# Reading the interface between a nanobody and TusB

Target, protein TusB from Enterobacterales: MLHLLIHSPFKCDFNALLRMLAGGDDVLLLQDGVLAALVESHSLNCLLEKDISLHVLREDVVARGLSAQISPKAGMVSYTDFVALTVKHPKQMTW

Starting binder, a 113-residue nanobody (VHH): DVQLQASGGGSVQAGGSLRLSCVASQNIPYLSTMGWYRQVPGSQRERVALIQIGAINYAGSVEGRFTISRDNAKNSIYLQMNNLKPEDSAVYYCRARDYGDYWGQGTQVTVSS

Modelled complex:
């Protein structure tokens, strides 16, 4: 399943997202959701403990001026990669 | 079904280096997360290194010493292991996930003090 986080992890039910994650899921951080990939943040550490692939949209990071603060452990992806992730997973959930 | 063949293990003295290879029998999609795991007899298999699009993640015990890489043209991933320690001794397994969950049969690494 593909999980799209569009809200800040501080303004949504982030623990519900963590409980829904299964092995092999992809998580893509979009819009304010990119805040979950800040270097050494609690939200990042929680995500990295899961057996999932973590991605962050480059365009939304750049738009917020966060390029230097996003952890290299989150996969920075292009819009083209985002589209490919939506094709990879027929089921998606937005947070 | 995809088959993964791990190789490159062997015996080495502490401080030495080894390079593991894992070759897939078929093309592995670029969005597939691949990685290396290891297991000591009587313990659970532990994650060593993962490679995904845009990111590489290492277990803390190997960070700075091990390097994972991927060559999509050869359907392969590699693990360069430097400054090996006796606690690195294990059977090393490669894995491909996301388009099926496939494991290699493993390659033994033995590091003597």
């Amino acid at each position: 399943m593909l999980h799209l986080l569009i809200h800040s992890p501080f303004k949504c039910d982030f623990n519900a997202l963590l409980r829904m994650l299964a092995g092999g899921d992809d998580v893509l951080l979009l819009q304010d959701g990119v805040l979950a990939a800040l270097v050494e943040s609690h939200s990042l550490n929680c995500l990295l403990e899961k057996d999932i692939s973590l991605h962050v949209l480059r365009e939304d990071v750049v738009a917020r001026g966060l390029s230097a603060q996003i952890s290299p452990k989150a996969g920075m992806v292009s819009y083209t990669d985002f589209v490919a992730l939506t094709v990879k997973h027929p089921k998606q959930m937005t947070w | 079904d995809v088959q993964l063949q791990a190789s490159g293990g062997g015996s080495v003295q502490a401080g030495g280096s080894l390079r593991l290879s894992c070759v897939a029998s078929q093309n592995i999609p670029y969005l597939s997360t691949m990685g290396w795991y290891r297991q000591v007899p009587g313990s659970q298999r532990e994650r060593v290194a993962l490679i995904q699009i845009g990111a590489i993640n290492y277990a803390g015990s190997v960070e700075g010493r091990f390097t994972i890489s991927r060559d999509n043209a050869k359907n392969s991933i590699y693990l360069q292991m430097n400054n090996l320690k006796p606690e690195d001794s294990a059977v090393y397994y490669c894995r491909a996930r996301d388009y099926g969950d496939y494991w290699g049969q493993g390659t033994q690494v033995t590091v003597s003090s």

Numbering runs sequentially along each chain and follows no antibody scheme. The site on TusB spans a helix bearing Asp81, Ala84, Leu85 and Lys88, a strand bearing Ser53 to His55, and loops bearing Asp51 and Lys73. The nanobody meets it with its three binding loops, CDR1 to CDR3, and part of its framework.

All structures and outcomes here are computed predictions of the interface, not measurements. Each round makes one swap in the running best, initially the starting binder, and is compared with it.

## Round 1: D98R

What happens when CDR3's Asp98 becomes arginine?

Result: Computed binding goes down. Asp98 forms a salt bridge with target Lys88, although it also lies near the like-charged target Asp26. With arginine, the complex cannot be placed reliably, perhaps because two positive charges would now meet.

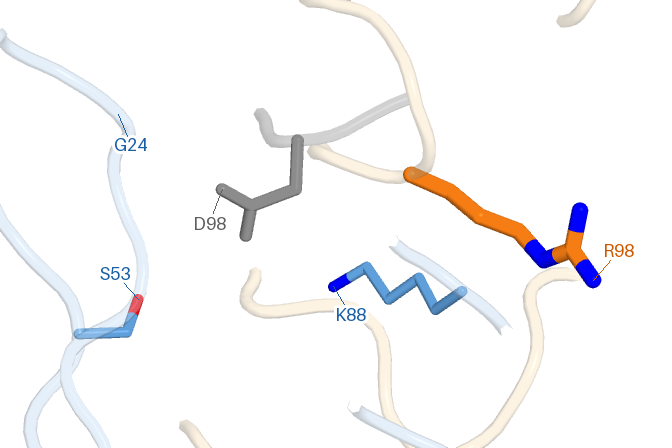
D98R near target Gly24, Ser53 and Lys88, with the old side chain gray, the new one orange and target residues blue. These views use one predicted model apiece and draw its polar contacts as dashes; the text follows the consensus of the predictions, so the two can differ.

## Round 2: Y30K

How does lysine fare in place of CDR1's Tyr30?

Result: Predicted affinity decreases. Tyr30 hydrogen-bonds to target Asp81. Lysine could in principle pair with that acid, but no dependable binding arrangement emerges, suggesting that opposite charge cannot replace tyrosine's shape.

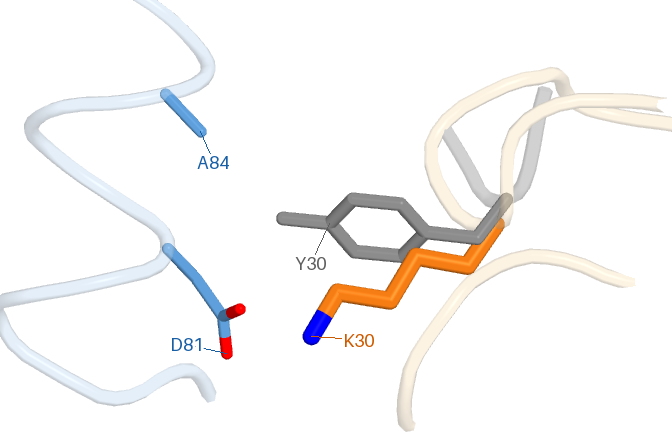
Y30K beside target Asp81 and Ala84.

## Round 3: R97Y

What follows from turning CDR3's Arg97 into tyrosine?

Result: The swap is predicted to be tolerated, and the running best stands. Arginine makes a salt bridge with target Asp51 and hydrogen bonds to target Ser53 and the backbone of Asp51 and Ile52. Tyrosine instead rests against target Gly24. Binder Gln52 gains contact with target His55, while binder Leu31 loses its backbone bond to target Lys88. The contacts leave unclear why these losses cost so little.

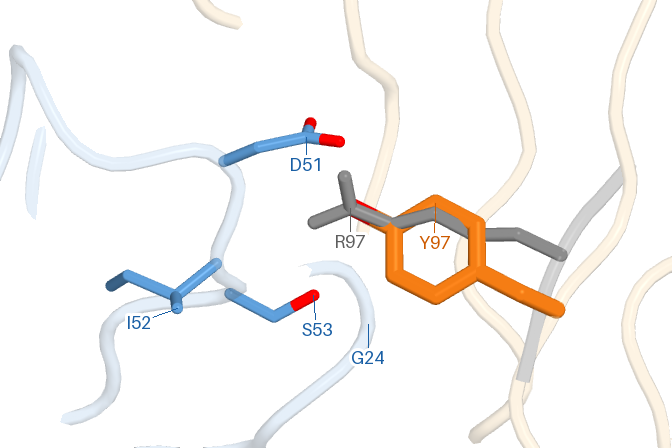
R97Y with target Gly24, Asp51, Ile52 and Ser53.

## Round 4: G54N

What does asparagine do in place of CDR2's Gly54?

Result: Computed binding holds steady, so glycine stays. Glycine only grazes the target, whereas asparagine lies against target Gly75 and hydrogen-bonds to the Met76 backbone. Binder Ile53 loses contact with target Asp81, which may cancel the gain.

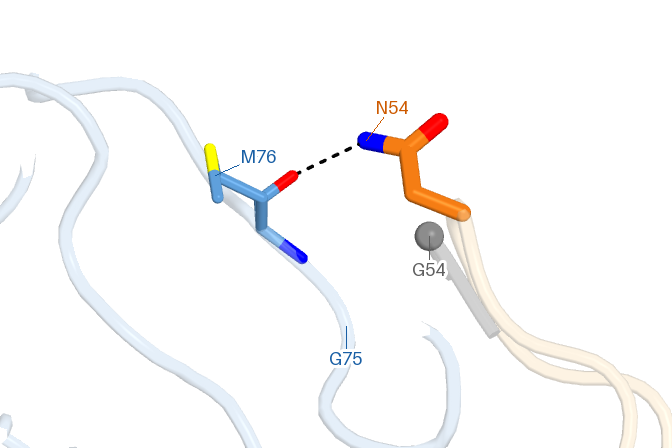
G54N beside target Gly75 and Met76.

## Round 5: Y30F

What happens when binder Tyr30 becomes phenylalanine?

Result: The change is predicted to be damaging. Phenylalanine keeps the ring but lacks the hydroxyl that bonds to target Asp81, and the binder's placement becomes uncertain. That hydroxyl probably helps anchor CDR1.

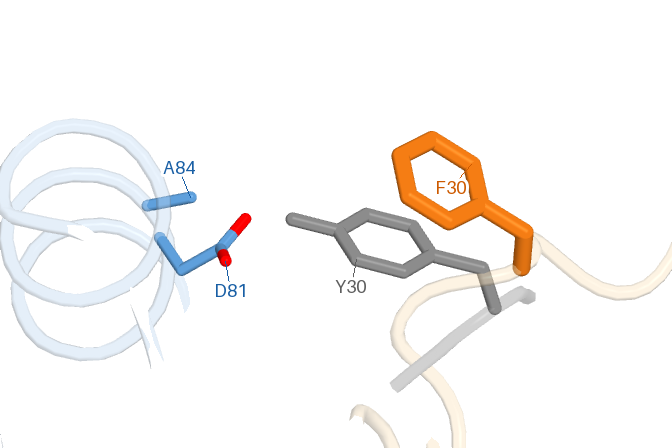
Y30F near target Asp81 and Ala84.

## Round 6: N57Q

How does lengthening CDR2's Asn57 to glutamine play out?

Result: Predicted affinity is about the same, and asparagine remains. Asn57 touches target Lys73 and hydrogen-bonds to its backbone. Glutamine keeps only the touch, but binder Ala55 now meets that lysine too, possibly compensating.

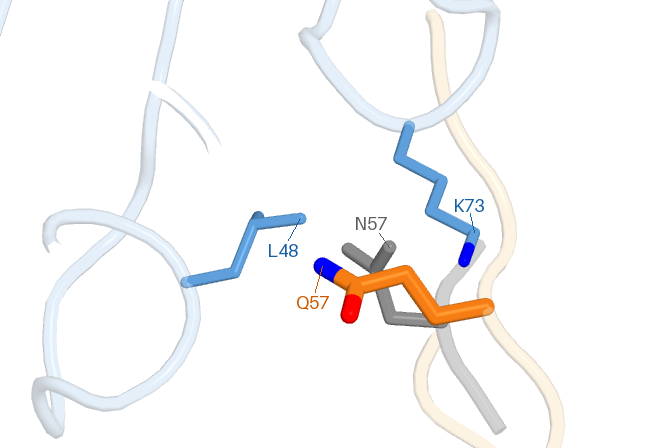
N57Q with target Leu48 and Lys73.

## Round 7: N57D

What if binder Asn57 becomes aspartate?

Result: Computed binding goes down, and the model finds no convincing placement. Aspartate matches asparagine in size but cannot donate a hydrogen bond, so it probably suits the backbone of target Lys73 poorly despite that residue's positive charge.

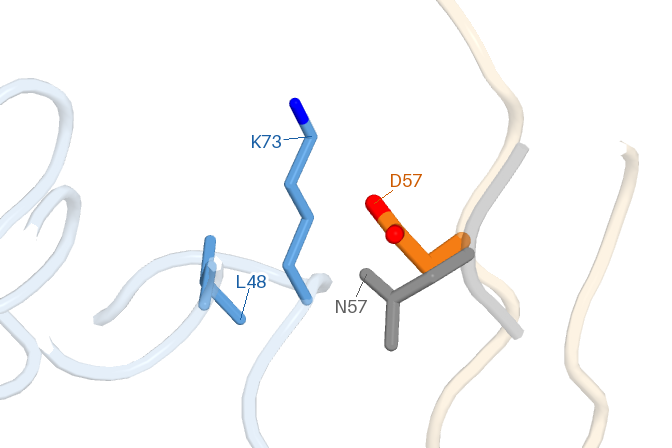
N57D near target Leu48 and Lys73.

## Round 8: L31I

What comes of exchanging CDR1's Leu31 for isoleucine?

Result: The swap is predicted to be advantageous and joins the running best. Both side chains nestle against target Ala84, Leu85 and Lys88; isoleucine also reaches Asp81 but gives up the backbone bond to Lys88.

Binder Tyr30 gains contact with target Ala84, and binder Gln52 trades contact with target Ser53 for a hydrogen bond to His55. Binder Ile53 and Asp98 draw away from target Asp81 and Lys88, respectively. Branching nearer the backbone may seat CDR1 better on the helix.

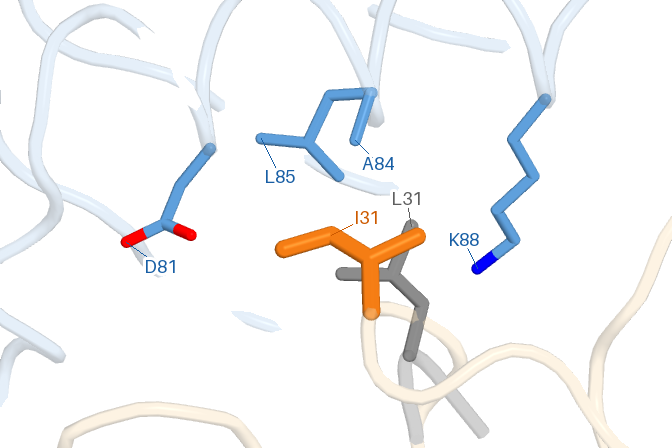
L31I against target Asp81, Ala84, Leu85 and Lys88.

## Round 9: I56T

What is the effect of threonine in place of CDR2's Ile56?

Result: Predicted affinity barely moves, so the swap is not kept. Neither side chain contacts the target consistently, which likely explains the indifference. Small shifts elsewhere, including a restored bond from binder Ile31's backbone to target Lys88, bring no net gain.

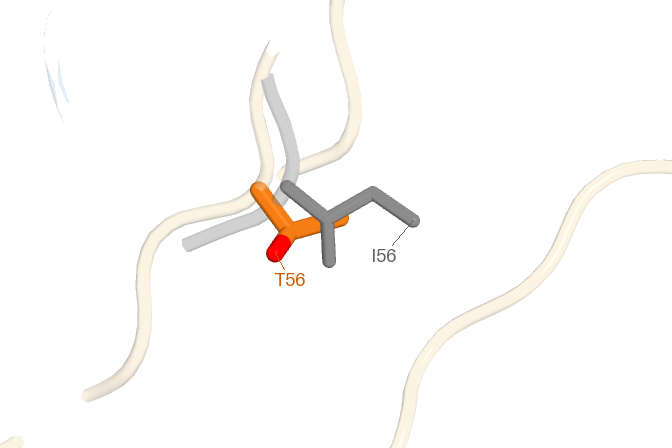
I56T, with no target residue close enough to draw.

## Round 10: S32E

How does glutamate do in place of CDR1's Ser32?

Result: It is predicted to be tolerated, and serine stays. Both residues merely brush target Lys88, so the added negative charge forms no salt bridge. Binder Gln52 regains contact with target Ser53.

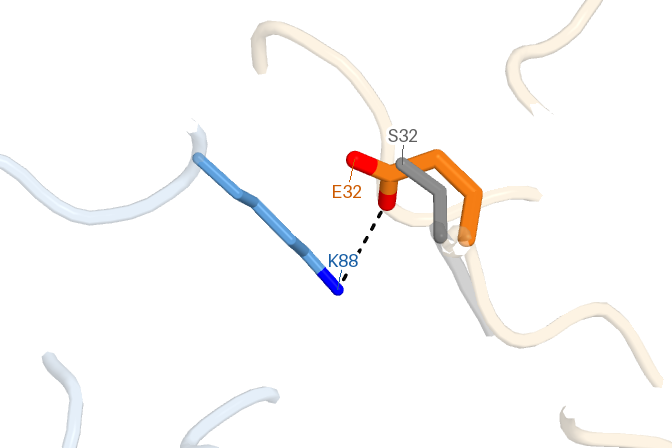
S32E near target Lys88.

## Round 11: N57Q

What does glutamine at binder position 57 do with Ile31 in place?

Result: Predicted affinity decreases. The bond to target Lys73's backbone goes again, and this time glutamine only skims Lys73 and Leu48. Binder Gln52 also loses its bond to target His55, and gains elsewhere apparently fall short. A swap's effect can depend on the surrounding sequence.

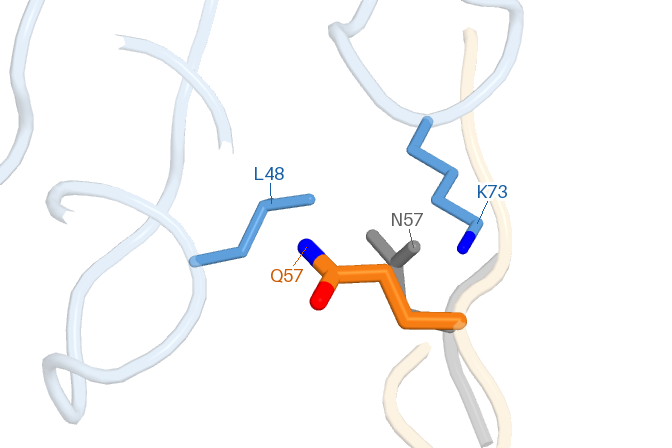
N57Q beside target Leu48 and Lys73.

## Round 12: Y30F

How does phenylalanine at binder position 30 fare next to Ile31?

Result: Computed binding goes down. Tyrosine bonds to target Asp81 and sits against both Asp81 and Ala84, while phenylalanine hardly reaches Asp81. Although binder Ile53 recovers contact with that acid, the hydroxyl again appears important.

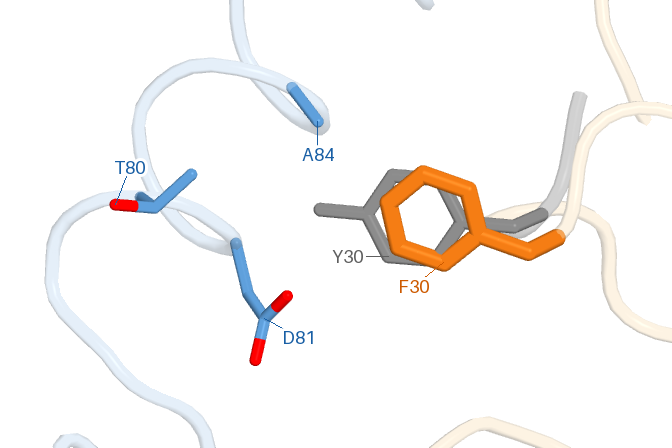
Y30F with target Thr80, Asp81 and Ala84.

## Round 13: D98L

What happens when binder Asp98 becomes leucine?

Result: Computed binding is essentially unchanged, and aspartate is retained. In the running best, Asp98 only grazes target Lys88, as does leucine. Negative charge seems dispensable here, though positive charge fared poorly in the starting binder.

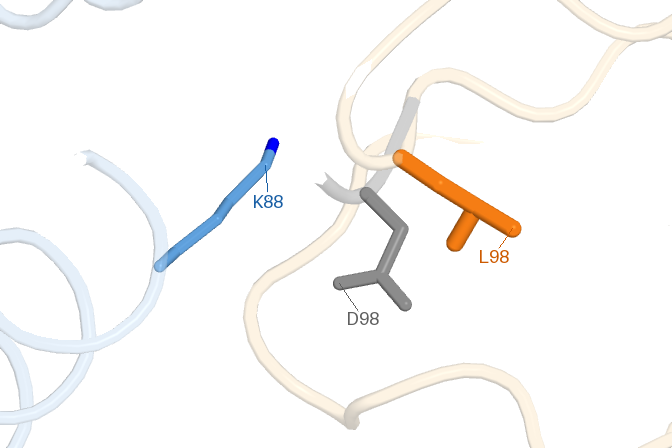
D98L near target Lys88.

## Round 14: N57E

What follows when binder Asn57 becomes glutamate?

Result: The swap is predicted to be damaging. Glutamate loses the hold on target Lys73 and only brushes Leu48, while binder Gln52 loses its bond to target His55. Like aspartate, glutamate lacks the donor that the lysine's backbone seems to favor.

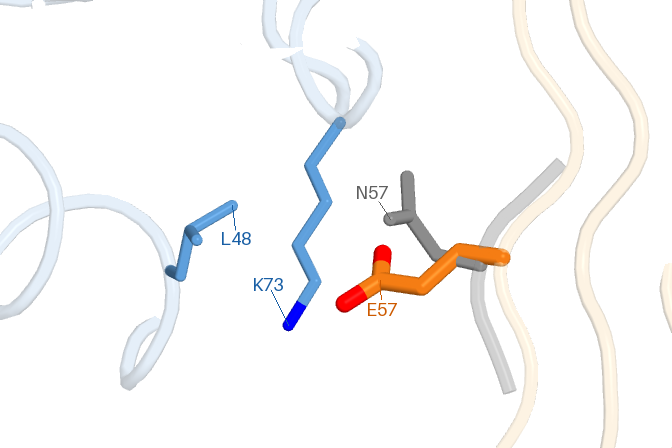
N57E near target Leu48 and Lys73.

## Round 15: T33S

What does changing CDR1's Thr33 to serine do?

Result: Predicted affinity increases sharply, and the running best now carries Ser33 alongside Ile31. Serine keeps the hydrogen bond to target Ser53 while shedding threonine's methyl group and its close fit against that residue.

Binder Gln52 now touches target Ser53, and binder Ile31's backbone bonds to target Lys88. Framework Arg47 moves its hydrogen bonding from the backbone of target Leu48 and Lys50 to that of Ile52. Removing the methyl may relieve crowding, though the contacts do not fully explain so large a gain.

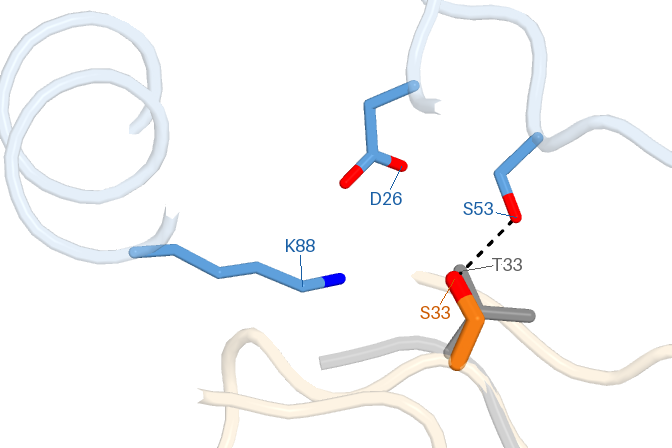
T33S with target Asp26, Ser53 and Lys88.

## Round 16: Y30N

How does asparagine fare in place of binder Tyr30?

Result: Computed binding goes down. Tyrosine's contacts with target Asp81 and Ala84 vanish, with nothing lasting in their place, and binder Ile31 shifts from target Lys88 toward Asp81. Asparagine can hydrogen-bond but is probably too short to do so here.

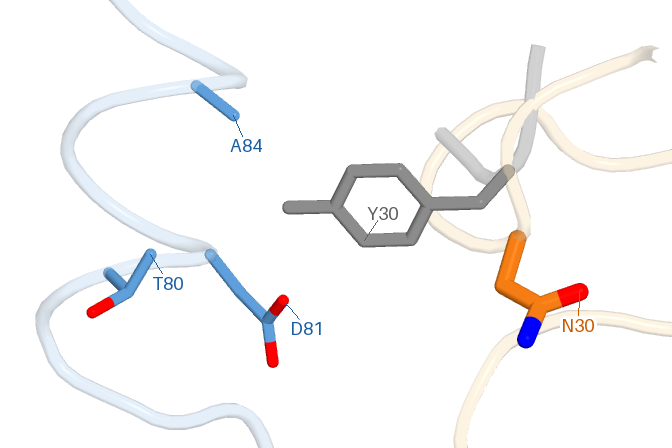
Y30N near target Thr80, Asp81 and Ala84.

## Round 17: S33N

What happens when binder Ser33 becomes asparagine?

Result: Predicted affinity decreases steeply. Asparagine presses against target Ser53 but hydrogen-bonds to the Gly24 backbone instead. Despite new contacts elsewhere, binder Ile31 loses target Ala84, Leu85 and its backbone bond to Lys88. The larger side chain may lever CDR1 away from the helix.

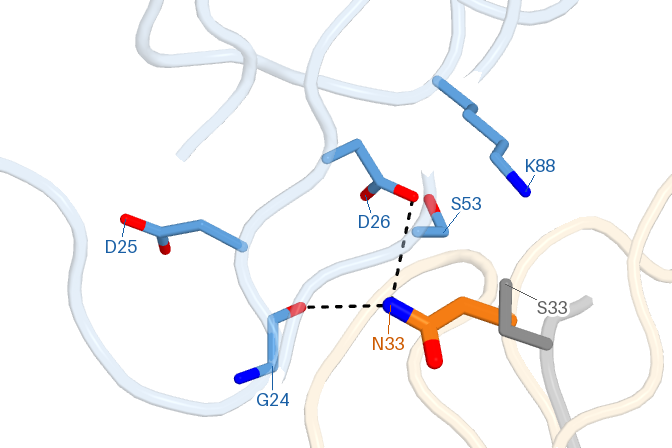
S33N among target Gly24, Asp25, Asp26, Ser53 and Lys88.

## Round 18: S32N

What is the effect of asparagine in place of binder Ser32?

Result: The change is predicted to be damaging. Asparagine leans on target Lys88, which serine only skims, and binder Arg97 gains a salt bridge with target Asp51. However, binder Ile31 loses its grip on that lysine, and binder Tyr30 leaves target Ala84. Since glutamate was tolerated before Ser33 arrived, the cause may be displacement of these neighbors rather than size alone.

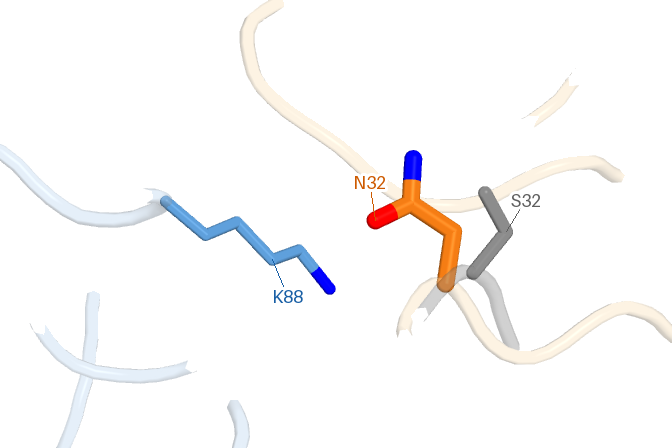
S32N beside target Lys88.

## The final design

The overall best carries L31I and T33S. Its interface is modelled with confidence, and its computed binding is far above the starting binder's.

Final sequence: DVQLQASGGGSVQAGGSLRLSCVASQNIPYISSMGWYRQVPGSQRERVALIQIGAINYAGSVEGRFTISRDNAKNSIYLQMNNLKPEDSAVYYCRARDYGDYWGQGTQVTVSS

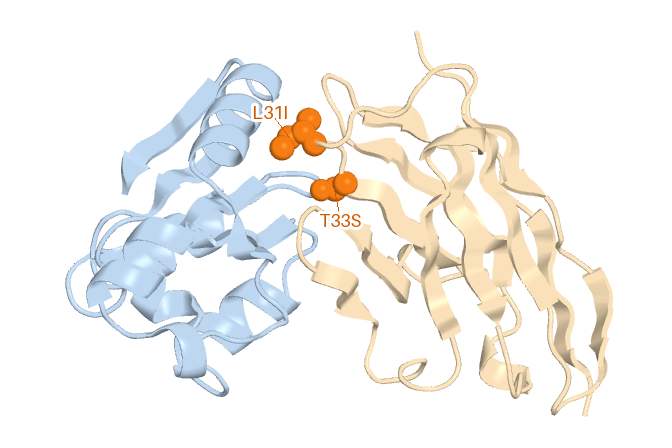
The whole final complex, with the target pale blue, the binder pale orange and the side chains that differ from the start as orange spheres.

## What TusB wants from a binder

The predictions favor a CDR1 fitted closely to the target's helix and strand. Binder position 30 does best with tyrosine, whose length and hydroxyl suit target Asp81. Position 31 favors isoleucine's branched, nonpolar side chain against target Ala84, Leu85 and Lys88. Position 33 favors a small hydroxyl-bearing residue facing target Ser53, with serine well ahead of threonine and asparagine. In CDR2, Asn57 offers a short hydrogen-bond donor to target Lys73's backbone.

Other modelled contacts go untested. Binder Tyr37, Arg47 and Arg95 surround target Asp51, binder Gln52 bonds to the strand, binder Ile53 meets target Val77 and Asp81, and binder Tyr99 covers target Val87 and Lys88.

Binder positions 54, 56 and 97 each accept the one alternative tried, without predicted gain. The predictions argue against replacing Tyr30, adding bulk at 33, or placing asparagine at 32 or arginine at 98. At 57 they disfavor acids, and also glutamine once Ile31 is present.